The binder covers a mixed surface of loops and short stretches of strand on the gammaproteobacterial protein ElaA. One side is a loop containing tyrosine and proline, and the other is an extended segment rich in acidic residues, with arginines nearby.

Target sequence: MTWMCCQFNELSSLQLYDVLQLRSAIFVVEQDCAYQDIDGLDTHSETRHLLHYNEAGELLAYLRILAAGVSYPDVAIGRVVTAASGRGQGLGHQLLDRGINAAKSVWPEQDLYLSAQAHLQHYYQRYGFITETAEYLEDGILHVGMRWQANTEYSKSS

Starting nanobody: QVQLVESGGGLVQAGGSLRLSCAASRRTSSAIHLAWFRQAPGKEREFVAKIRKVDGSTTYGDSVKGRFTISRDKGKNTVYLQMDSLKPEDTAVYYCAAIHGRRFTDSAEGAAYWGQGTQVTVSS

Here is the predicted structure of the unmutated complex.
Amino acid sequence: MTWMCCQFNELSSLQLYDVLQLRSAIFVVEQDCAYQDIDGLDTHSETRHLLHYNEAGELLAYLRILAAGVSYPDVAIGRVVTAASGRGQGLGHQLLDRGINAAKSVWPEQDLYLSAQAHLQHYYQRYGFITETAEYLEDGILHVGMRWQANTEYSKSS
Amino acid sequence: QVQLVESGGGLVQAGGSLRLSCAASRRTSSAIHLAWFRQAPGKEREFVAKIRKVDGSTTYGDSVKGRFTISRDKGKNTVYLQMDSLKPEDTAVYYCAAIHGRRFTDSAEGAAYWGQGTQVTVSS
């Protein structure tokens, strides 16, 4: 069981392929949403890619962390996804917990931000994200902006 | 509560100039863009201009390219719309918007906050 947090130049070609394959399978195909998922931000030098492989070498979970000012003014967590084969194992919890800790490790003084589908805001609130904005549409789905404040005491590491 | 406040509208002769201002509250701090839209009587709201907060890059609607300039004062959380070579067709209520959606920012869909609008009237 392997969790890895990599910059773009630390990913192998196969790891990058696995990441883009998983994102395409879930965000474009399963969610039936045509949009430009490969948005040019994966290759930014400060972007972090958090990957989880099982023992069989299958990519089960992923998220992307963008440095402040790359998309939003704050450090942004996005592309939060688990493979269909990894569902029911608590990987969503582990993924988000590790993502928050990875972002804090790199940028300890920065708030974290995410654009959440509105129906998922209670899920993210369990991790200390606070809804900050009114609702807005993105790709036809209602979203809210949510902030994790840098001075938030965070202890969800299991 | 009002998070965006427009000012600077008024009556101006064709060929004239006008500068609009929008004061943005700190609650809009996570917006990706600040933008101007306009709505003429009997028409749908039309995109005018946007400025990306982190790098200052700008985008304009086709009908205003070369005549309007969007700019931002980072210190005052204020965005401006300089309108030159005004035409009667520019008559509208002009709205400031804070855009939090990352895609299709030329439309109203990604706006979390709107101002109440300021009237611009261009006489022939």
């Amino acid at each position: 069981m392997t969790w890895m947090c990599c910059q773009f130049n630390e990913l192998s070609s196969l790891q990058l392929y696995d990441v883009l394959q998983l994102r395409s399978a879930i965000f474009v195909v399963e969610q039936d949403c045509a949009y430009q998922d490969i948005d040019g931000l994966d290759t930014h030098s400060e972007t972090r890619h958090l990957l989880h492989y099982n023992e069989a070498g299958e990519l089960l979970a992923y998220l992307r962390i963008l440095a402040a000012g790359v998309s939003y003014p704050d450090v942004a967590i996005g592309r939060v996804v688990t493979a269909a084969s990894g569902r029911g194992q608590g990987l969503g919890h582990q993924l988000l917990d590790r993502g928050i800790n990875a972002a804090k490790s790199v940028w300890p003084e920065q708030d974290l931000y995410l654009s959440a589908q509105a129906h998922l805001q209670h899920y993210y609130q369990r991790y200390g994200f606070i809804t900050e904005t009114a609702e807005y549409l993105e790709d036809g789905i209602l979203h809210v902006g949510m902030r994790w404040q840098a001075n938030t005491e965070y202890s969800k590491s299991s | 509560q009002v998070q965006l406040v427009e000012s600077g509208g008024g009556l101006v002769q064709a060929g004239g100039s006008l500068r609009l201002s929008c004061a943005a509250s700190r609650r809009t701090s996570s917006a990706i863009h600040l933008a101007w839209f306009r709505q003429a009587p009997g028409k749908e709201r039309e995109f005018v201009a946007k400025i990306r907060k982190v790098d200052g890059s700008t985008t304009y609607g086709d009908s205003v390219k070369g005549r309007f300039t969007i700019s931002r004062d980072k210190g005052k959380n204020t965005v401006y719309l300089q309108m030159d070579s005004l035409k009667p067709e520019d008559t509208a209520v002009y709205y400031c918007a804070a855009i939090h959606g990352r895609r299709f920012t030329d439309s109203a869909e990604g706006a979390a906050y709107w101002g109440q609008g300021t009237q611009v009237t261009v006489s022939s």

Numbering runs sequentially along each chain and follows no antibody scheme. All structures and outcomes here are computed: each verdict comes from a predicted interface, with no assay behind it. Every variant edits the binder and is compared with the template, the best design up to that point.

## Variant 1: A31G

A31G, in CDR1, is predicted to be very harmful. Binder Ala31 only grazes target Pro73, yet with glycine the model cannot place the binder reliably. So slight a contact does not explain the result, though glycine may loosen the loop.

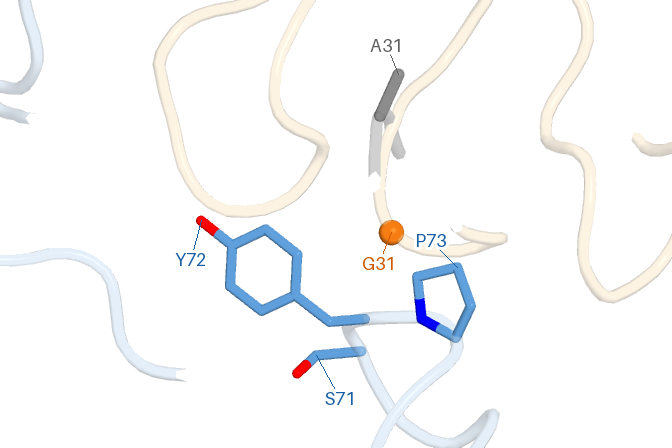
A31G laid onto the earlier design's pose near target Ser71, Tyr72 and Pro73, with the old side chain gray, the new one orange and target residues blue. The close-ups each come from a single predicted structure, whose polar contacts are dashed; some don't hold up in repeat predictions, and the text doesn't count them.

## Variant 2: Y113H

With Y113H, in CDR3, predicted binding is stronger. The binder's tyrosine hydrogen-bonds to the backbone of target Glu132 and rests against Thr133. Histidine gives up that bond but lies against both Thr133 and Ala134, so the smaller ring may fit this stretch better. Binder Ser29 also gains a hydrogen bond to target Arg147. This variant becomes the template.

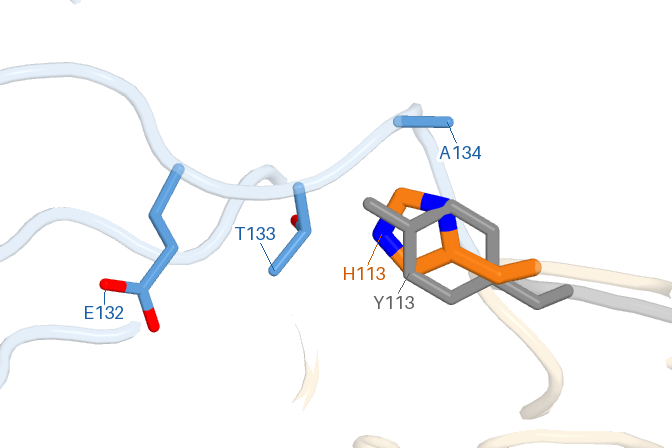
Y113H beside target Glu132, Thr133 and Ala134.

## Variant 3: S30A and R102E

S30A in CDR1 and R102E in CDR3 together increase predicted affinity. Binder Ala30 keeps the serine's contact with the target's Tyr113 but loses its hydrogen bond to Glu132.

Binder Arg102 forms a salt bridge with target Glu138, but sits near the like charges of Arg64 and Arg79. Glutamate instead pairs with Arg79, hydrogen-bonds to Ser71 and stays against Tyr72. Binder residues 102 and 103 both gain backbone hydrogen bonds to Glu138, while the bond from Ser29 to Arg147 disappears. Relief of charge repulsion is plausible, but neither edit can be credited alone. Both carry forward.

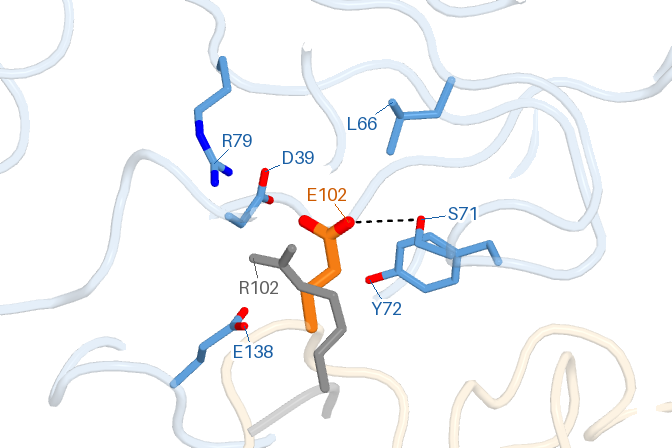
R102E among target Ser71, Tyr72, Arg79 and Glu138.

## Variant 4: E102D

The predicted effect of E102D is negative. Aspartate keeps the salt bridge to target Arg79 and the backbone bond to Glu138, but loses Ser71 and Tyr72 and lies near the negative charge of Glu138. Binder Arg103 loses its pairing with target Asp139, although Phe104 gains contact with target Cys33, Tyr35 and Asp139. Charge alone seems insufficient without glutamate's reach, and the template keeps Glu102.

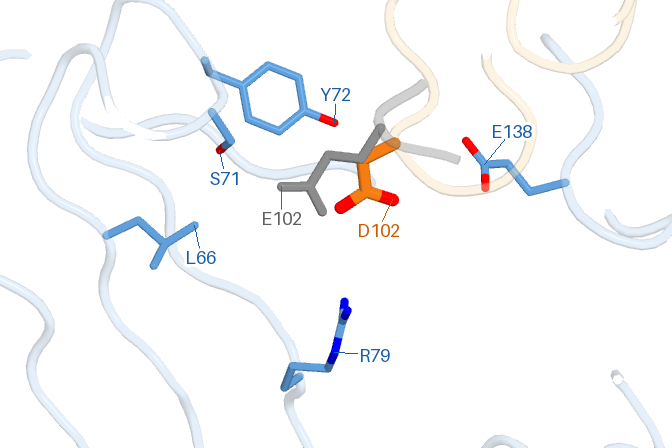
E102D with target Ser71, Tyr72, Arg79 and Glu138.

## Variant 5: G101H

G101H, in CDR3, makes predicted binding much weaker. Binder Gly101 lies just within reach of target Tyr72, Tyr136 and Glu138. Histidine leaves the complex without a dependable pose, perhaps because a ring cannot fit between them.

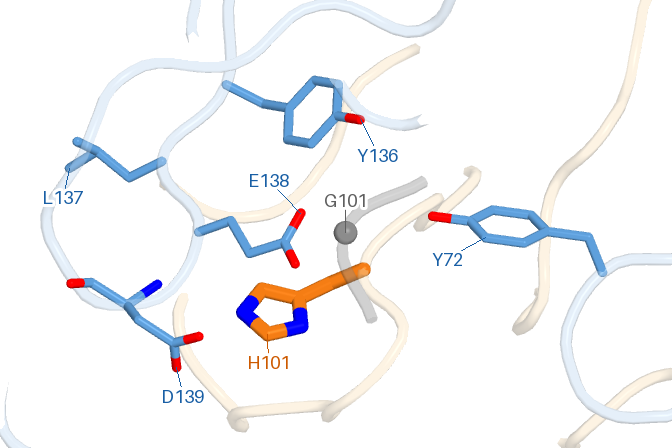
G101H near target Tyr72, Tyr136 and Glu138.

## Variant 6: G101N

G101N is predicted to be very harmful. Replacing glycine's light contacts with a smaller polar side chain again yields no trustworthy complex. The position may lack room, or may need a backbone shape that glycine adopts most easily.

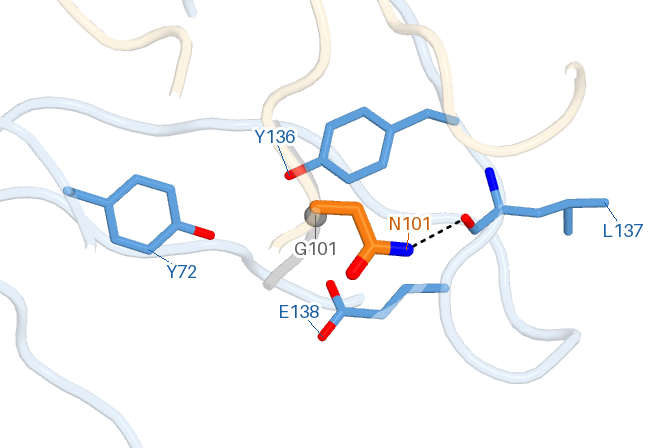
G101N beside target Tyr72, Tyr136, Leu137 and Glu138.

## Variant 7: S29R

S29R, in CDR1, is predicted to bind more tightly. The binder's serine only skims target Pro73 and Arg147. Arginine reaches Glu132 to form a salt bridge and lies along Arg147. The new pairing and packing apparently outweigh the nearness of the positive charges. Arg29 joins the template.

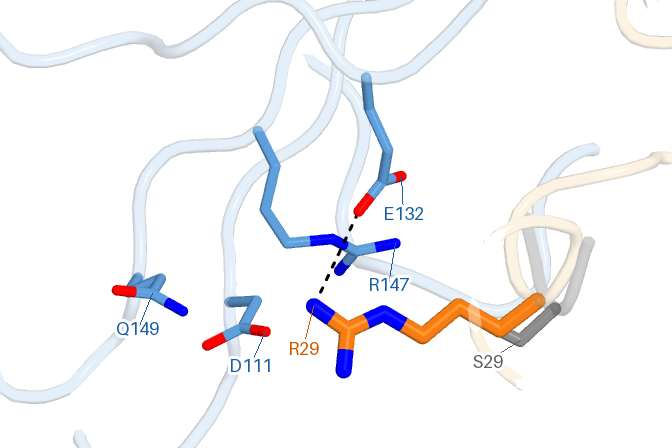
S29R with target Asp111, Glu132, Arg147 and Gln149.

## Variant 8: V54F

Predicted affinity decreases with V54F, in CDR2. Binder Val54 nestles against target Gly69 and Pro73, whereas phenylalanine keeps only Gly69. The rigid ring may be too bulky for the surface of this loop, so valine stays.

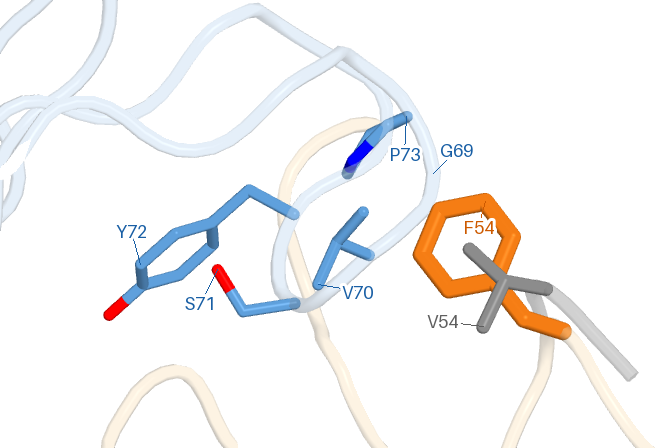
V54F against the target loop from Gly69 to Pro73.

## Variant 9: V54L

V54L is predicted to be harmless, with no real gain. Leucine also keeps target Gly69 and loses Pro73, and binder Arg52 loses its hydrogen bond to the Val70 backbone. Losing Pro73 is therefore unlikely to explain phenylalanine's penalty by itself. The template is unchanged.

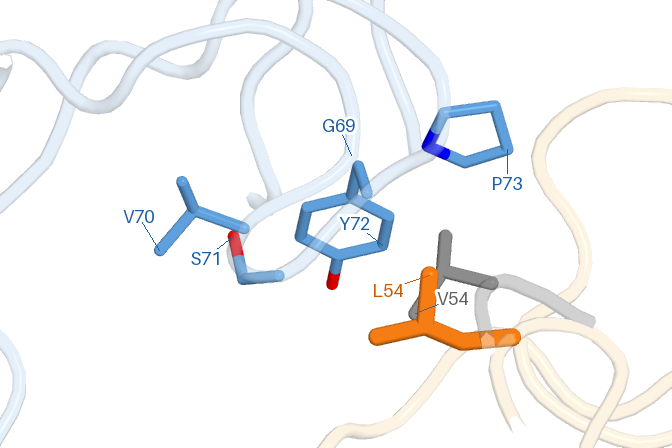
V54L beside target Gly69, Val70, Ser71, Tyr72 and Pro73.

## Variant 10: E102G

E102G has a strongly negative predicted effect. In the current template, binder Glu102 hydrogen-bonds to target Ser71, leans on Tyr72 and makes a backbone bond to Glu138, though its Arg79 salt bridge no longer appears. Glycine retains only a faint touch on Glu138, and binder Arg103 loses its backbone bond there too. Glutamate probably both grips the target loop and steadies CDR3.

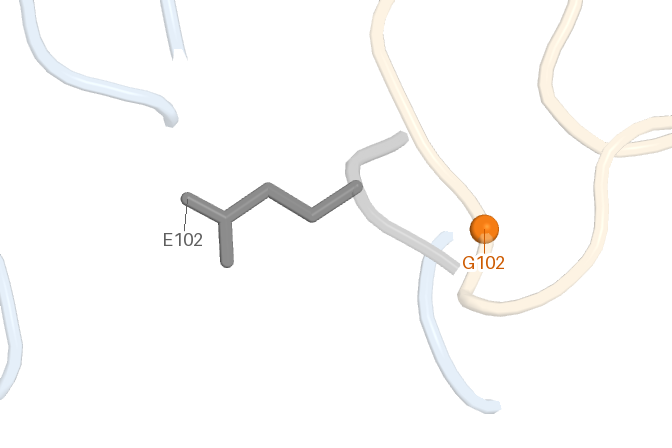
E102G with the old binder laid onto the new pose, where no target residue is close enough to draw.

## Variant 11: R52D

R52D, in CDR2, is predicted to bind far more weakly. Binder Arg52 hydrogen-bonds to the backbone of target Val70, and with aspartate no reliable pose emerges. That bond also vanishes in V54L without penalty, so the shorter side chain or reversed charge probably does further damage.

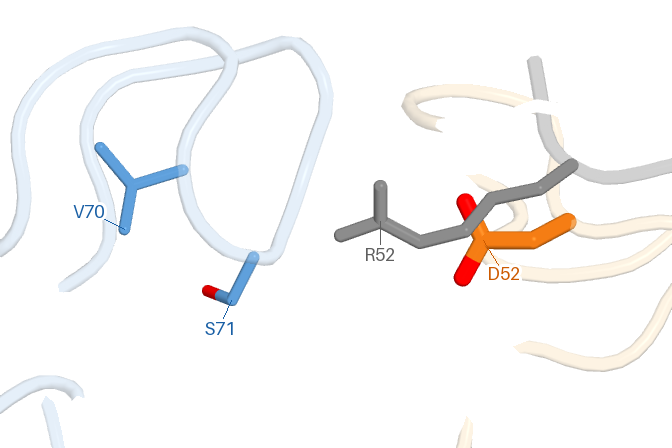
R52D near target Val70 and Ser71.

## Variant 12: A30W

With A30W, predicted affinity falls sharply. Binder Ala30 sits against the ring of the target's Tyr113, while tryptophan leaves the binder's placement uncertain. A site that accepts serine and alanine probably has no space for an indole ring.

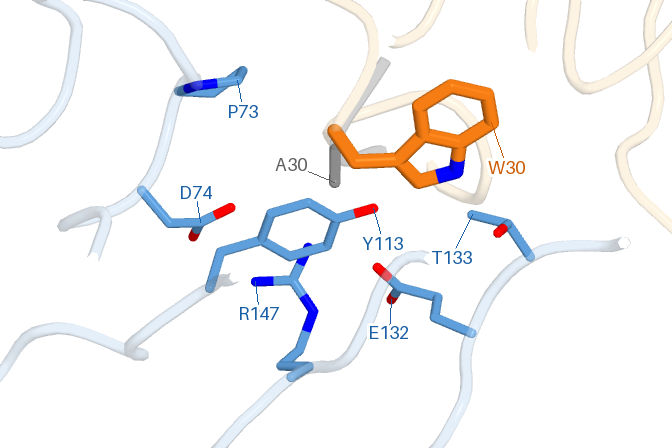
A30W among target Pro73, Tyr113, Glu132 and Arg147.

## Variant 13: R29Q and H100M

Together, R29Q in CDR1 and H100M in CDR3 are predicted to be very harmful. Binder Gln29 still lies against target Arg147 but loses the Glu132 salt bridge. Met100 preserves histidine's backbone bond to target Tyr72 and its packing against Thr133 and Tyr136. Binder His113 gains a hydrogen bond to the Ala134 backbone. The lost salt bridge may contribute, but the blame cannot be divided between the edits.

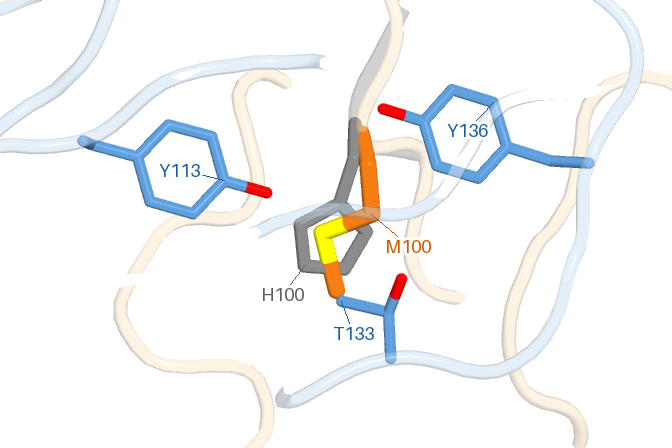
H100M with target Tyr113, Thr133 and Tyr136.

## Variant 14: G101D

Predicted binding is much weaker with G101D, and the model settles on no credible arrangement. Aspartate would put a negative charge near target Glu138, where glycine makes only glancing contact. Neutral asparagine fares just as poorly, however, so crowding or backbone strain is the likelier common cause.

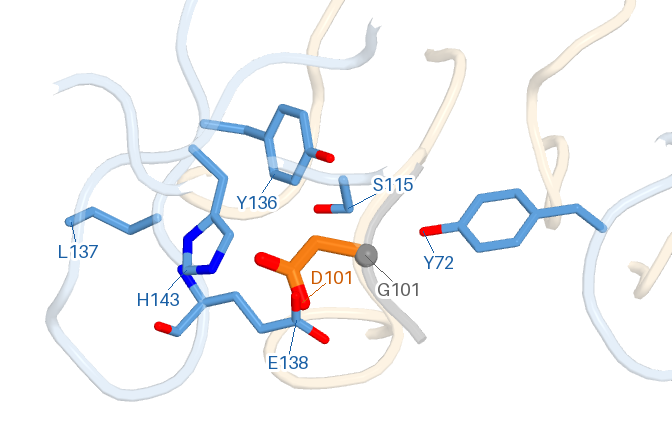
G101D laid onto the earlier design's pose near target Tyr72, Tyr136 and Glu138.

## Variant 15: R29L

The predicted effect of R29L is negative. Leucine loses both the salt bridge to target Glu132 and the packing against Arg147, and merely brushes Pro73. This charged patch appears to reward arginine's length and charge over hydrophobic bulk, so Arg29 stays.

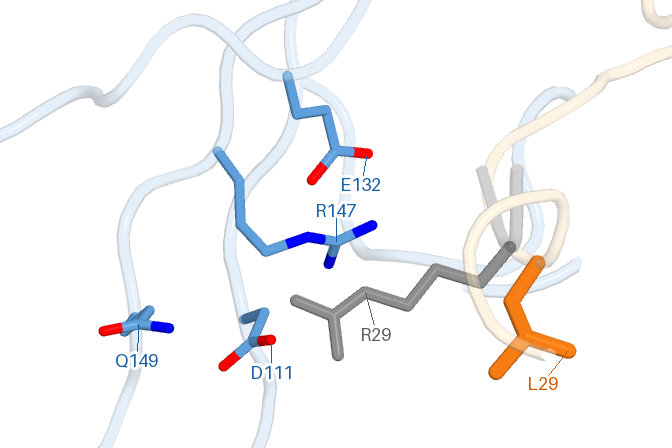
R29L near target Asp111, Glu132, Arg147 and Gln149.

## Variant 16: R29S and E102G

R29S combined with E102G greatly decreases predicted affinity. The edits remove the binder side chains that engage target Glu132 and Arg147 on one side and Ser71 and Tyr72 on the other, and no dependable pose remains. E102G is already very harmful in prediction on its own, so the share due to R29S is unclear.

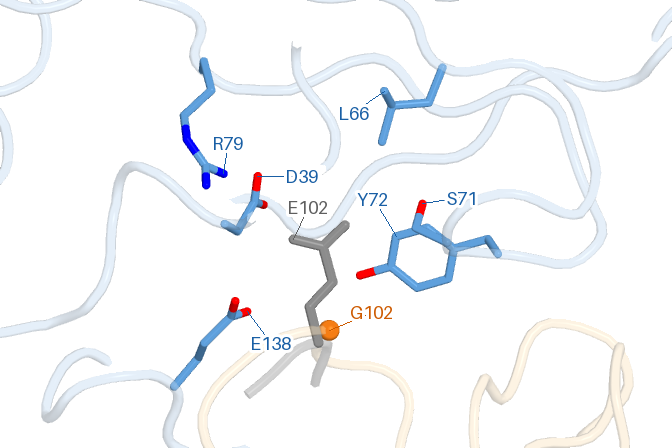
E102G among target Ser71, Tyr72, Arg79 and Glu138.

## Variant 17: G101A

G101A is predicted to bind more weakly. Alanine turns glycine's light touch into packing against target Tyr136 and Glu138. However, binder Glu102 now lies near the like charge of Glu138, and binder His113 loses contact with target Ala134. Even a methyl group seems to disturb CDR3, though less than the larger side chains do. Glycine is retained.

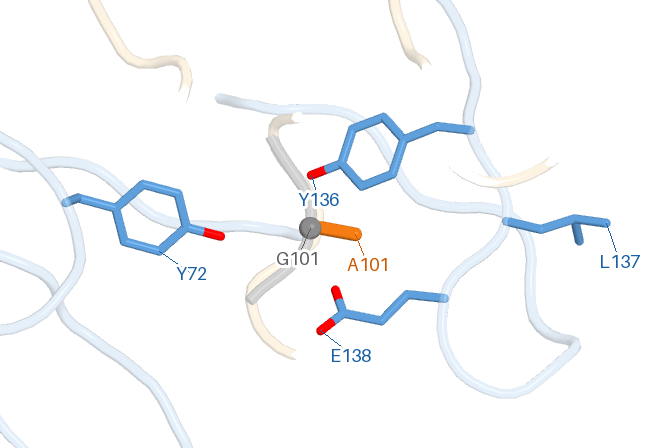
G101A beside target Tyr72, Tyr136, Leu137 and Glu138.

## Variant 18: E109F

E109F, in CDR3, is predicted to be harmful. Like glutamate, phenylalanine rests against target Leu137 and forms a backbone-to-backbone hydrogen bond with it. Binder Arg103 gains a salt bridge to target Glu138, while binder Glu102 sits unfavorably close to that same residue. These changes do not clearly explain the loss, and the edit is not kept.

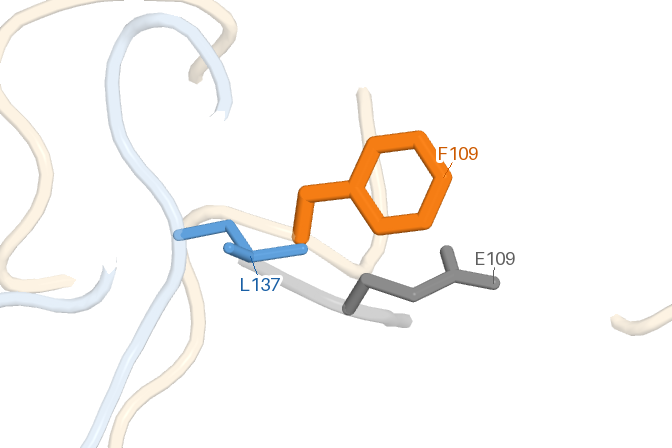
E109F next to target Leu137.

## The resulting design

The best design is variant 7, which carries S29R, S30A, R102E and Y113H. It is predicted to bind far more tightly than the starting nanobody, although its modelled interface is only moderately confident.

Final sequence: QVQLVESGGGLVQAGGSLRLSCAASRRTRAAIHLAWFRQAPGKEREFVAKIRKVDGSTTYGDSVKGRFTISRDKGKNTVYLQMDSLKPEDTAVYYCAAIHGERFTDSAEGAAHWGQGTQVTVSS

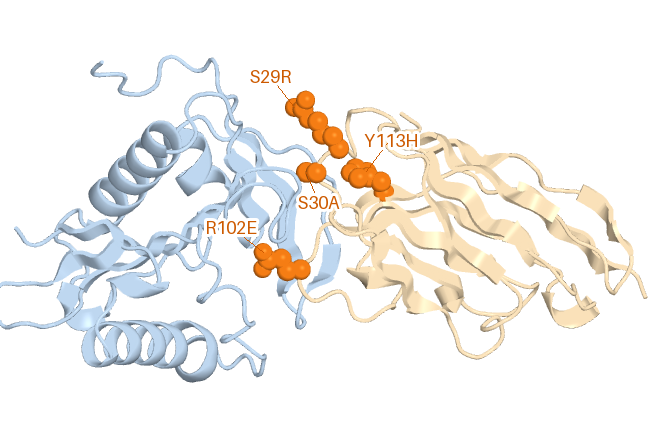
The whole final complex, with the target pale blue, the binder pale orange and the side chains that differ from the start as orange spheres.

## What this target wants

The predictions favor a binder that bridges the target's Gly69–Pro73 loop and its Glu132–Asp139 segment. In CDR3, they favor glutamate at 102 to reach target Ser71 and Tyr72, glycine at 101, and histidine over tyrosine at 113 against target Thr133 and Ala134. In CDR1, they favor arginine at 29 to pair with target Glu132, a small residue at 30 against the target's Tyr113, and alanine over glycine at 31. In CDR2, they favor keeping Arg52, with valine or leucine at 54.

Binder His100 and Glu109 supply backbone bonds to target Tyr72 and Leu137, and are best left as they are on this evidence. Binder Ile32, Arg103 and Ala112 meet target Tyr72, Asp139 and Tyr136 respectively, but their alternatives are untested.

The predictions argue against adding a side chain at binder position 101, shortening Glu102, putting an acid at 52 or leucine at 29, and placing large aromatic rings at 30, 54 or 109.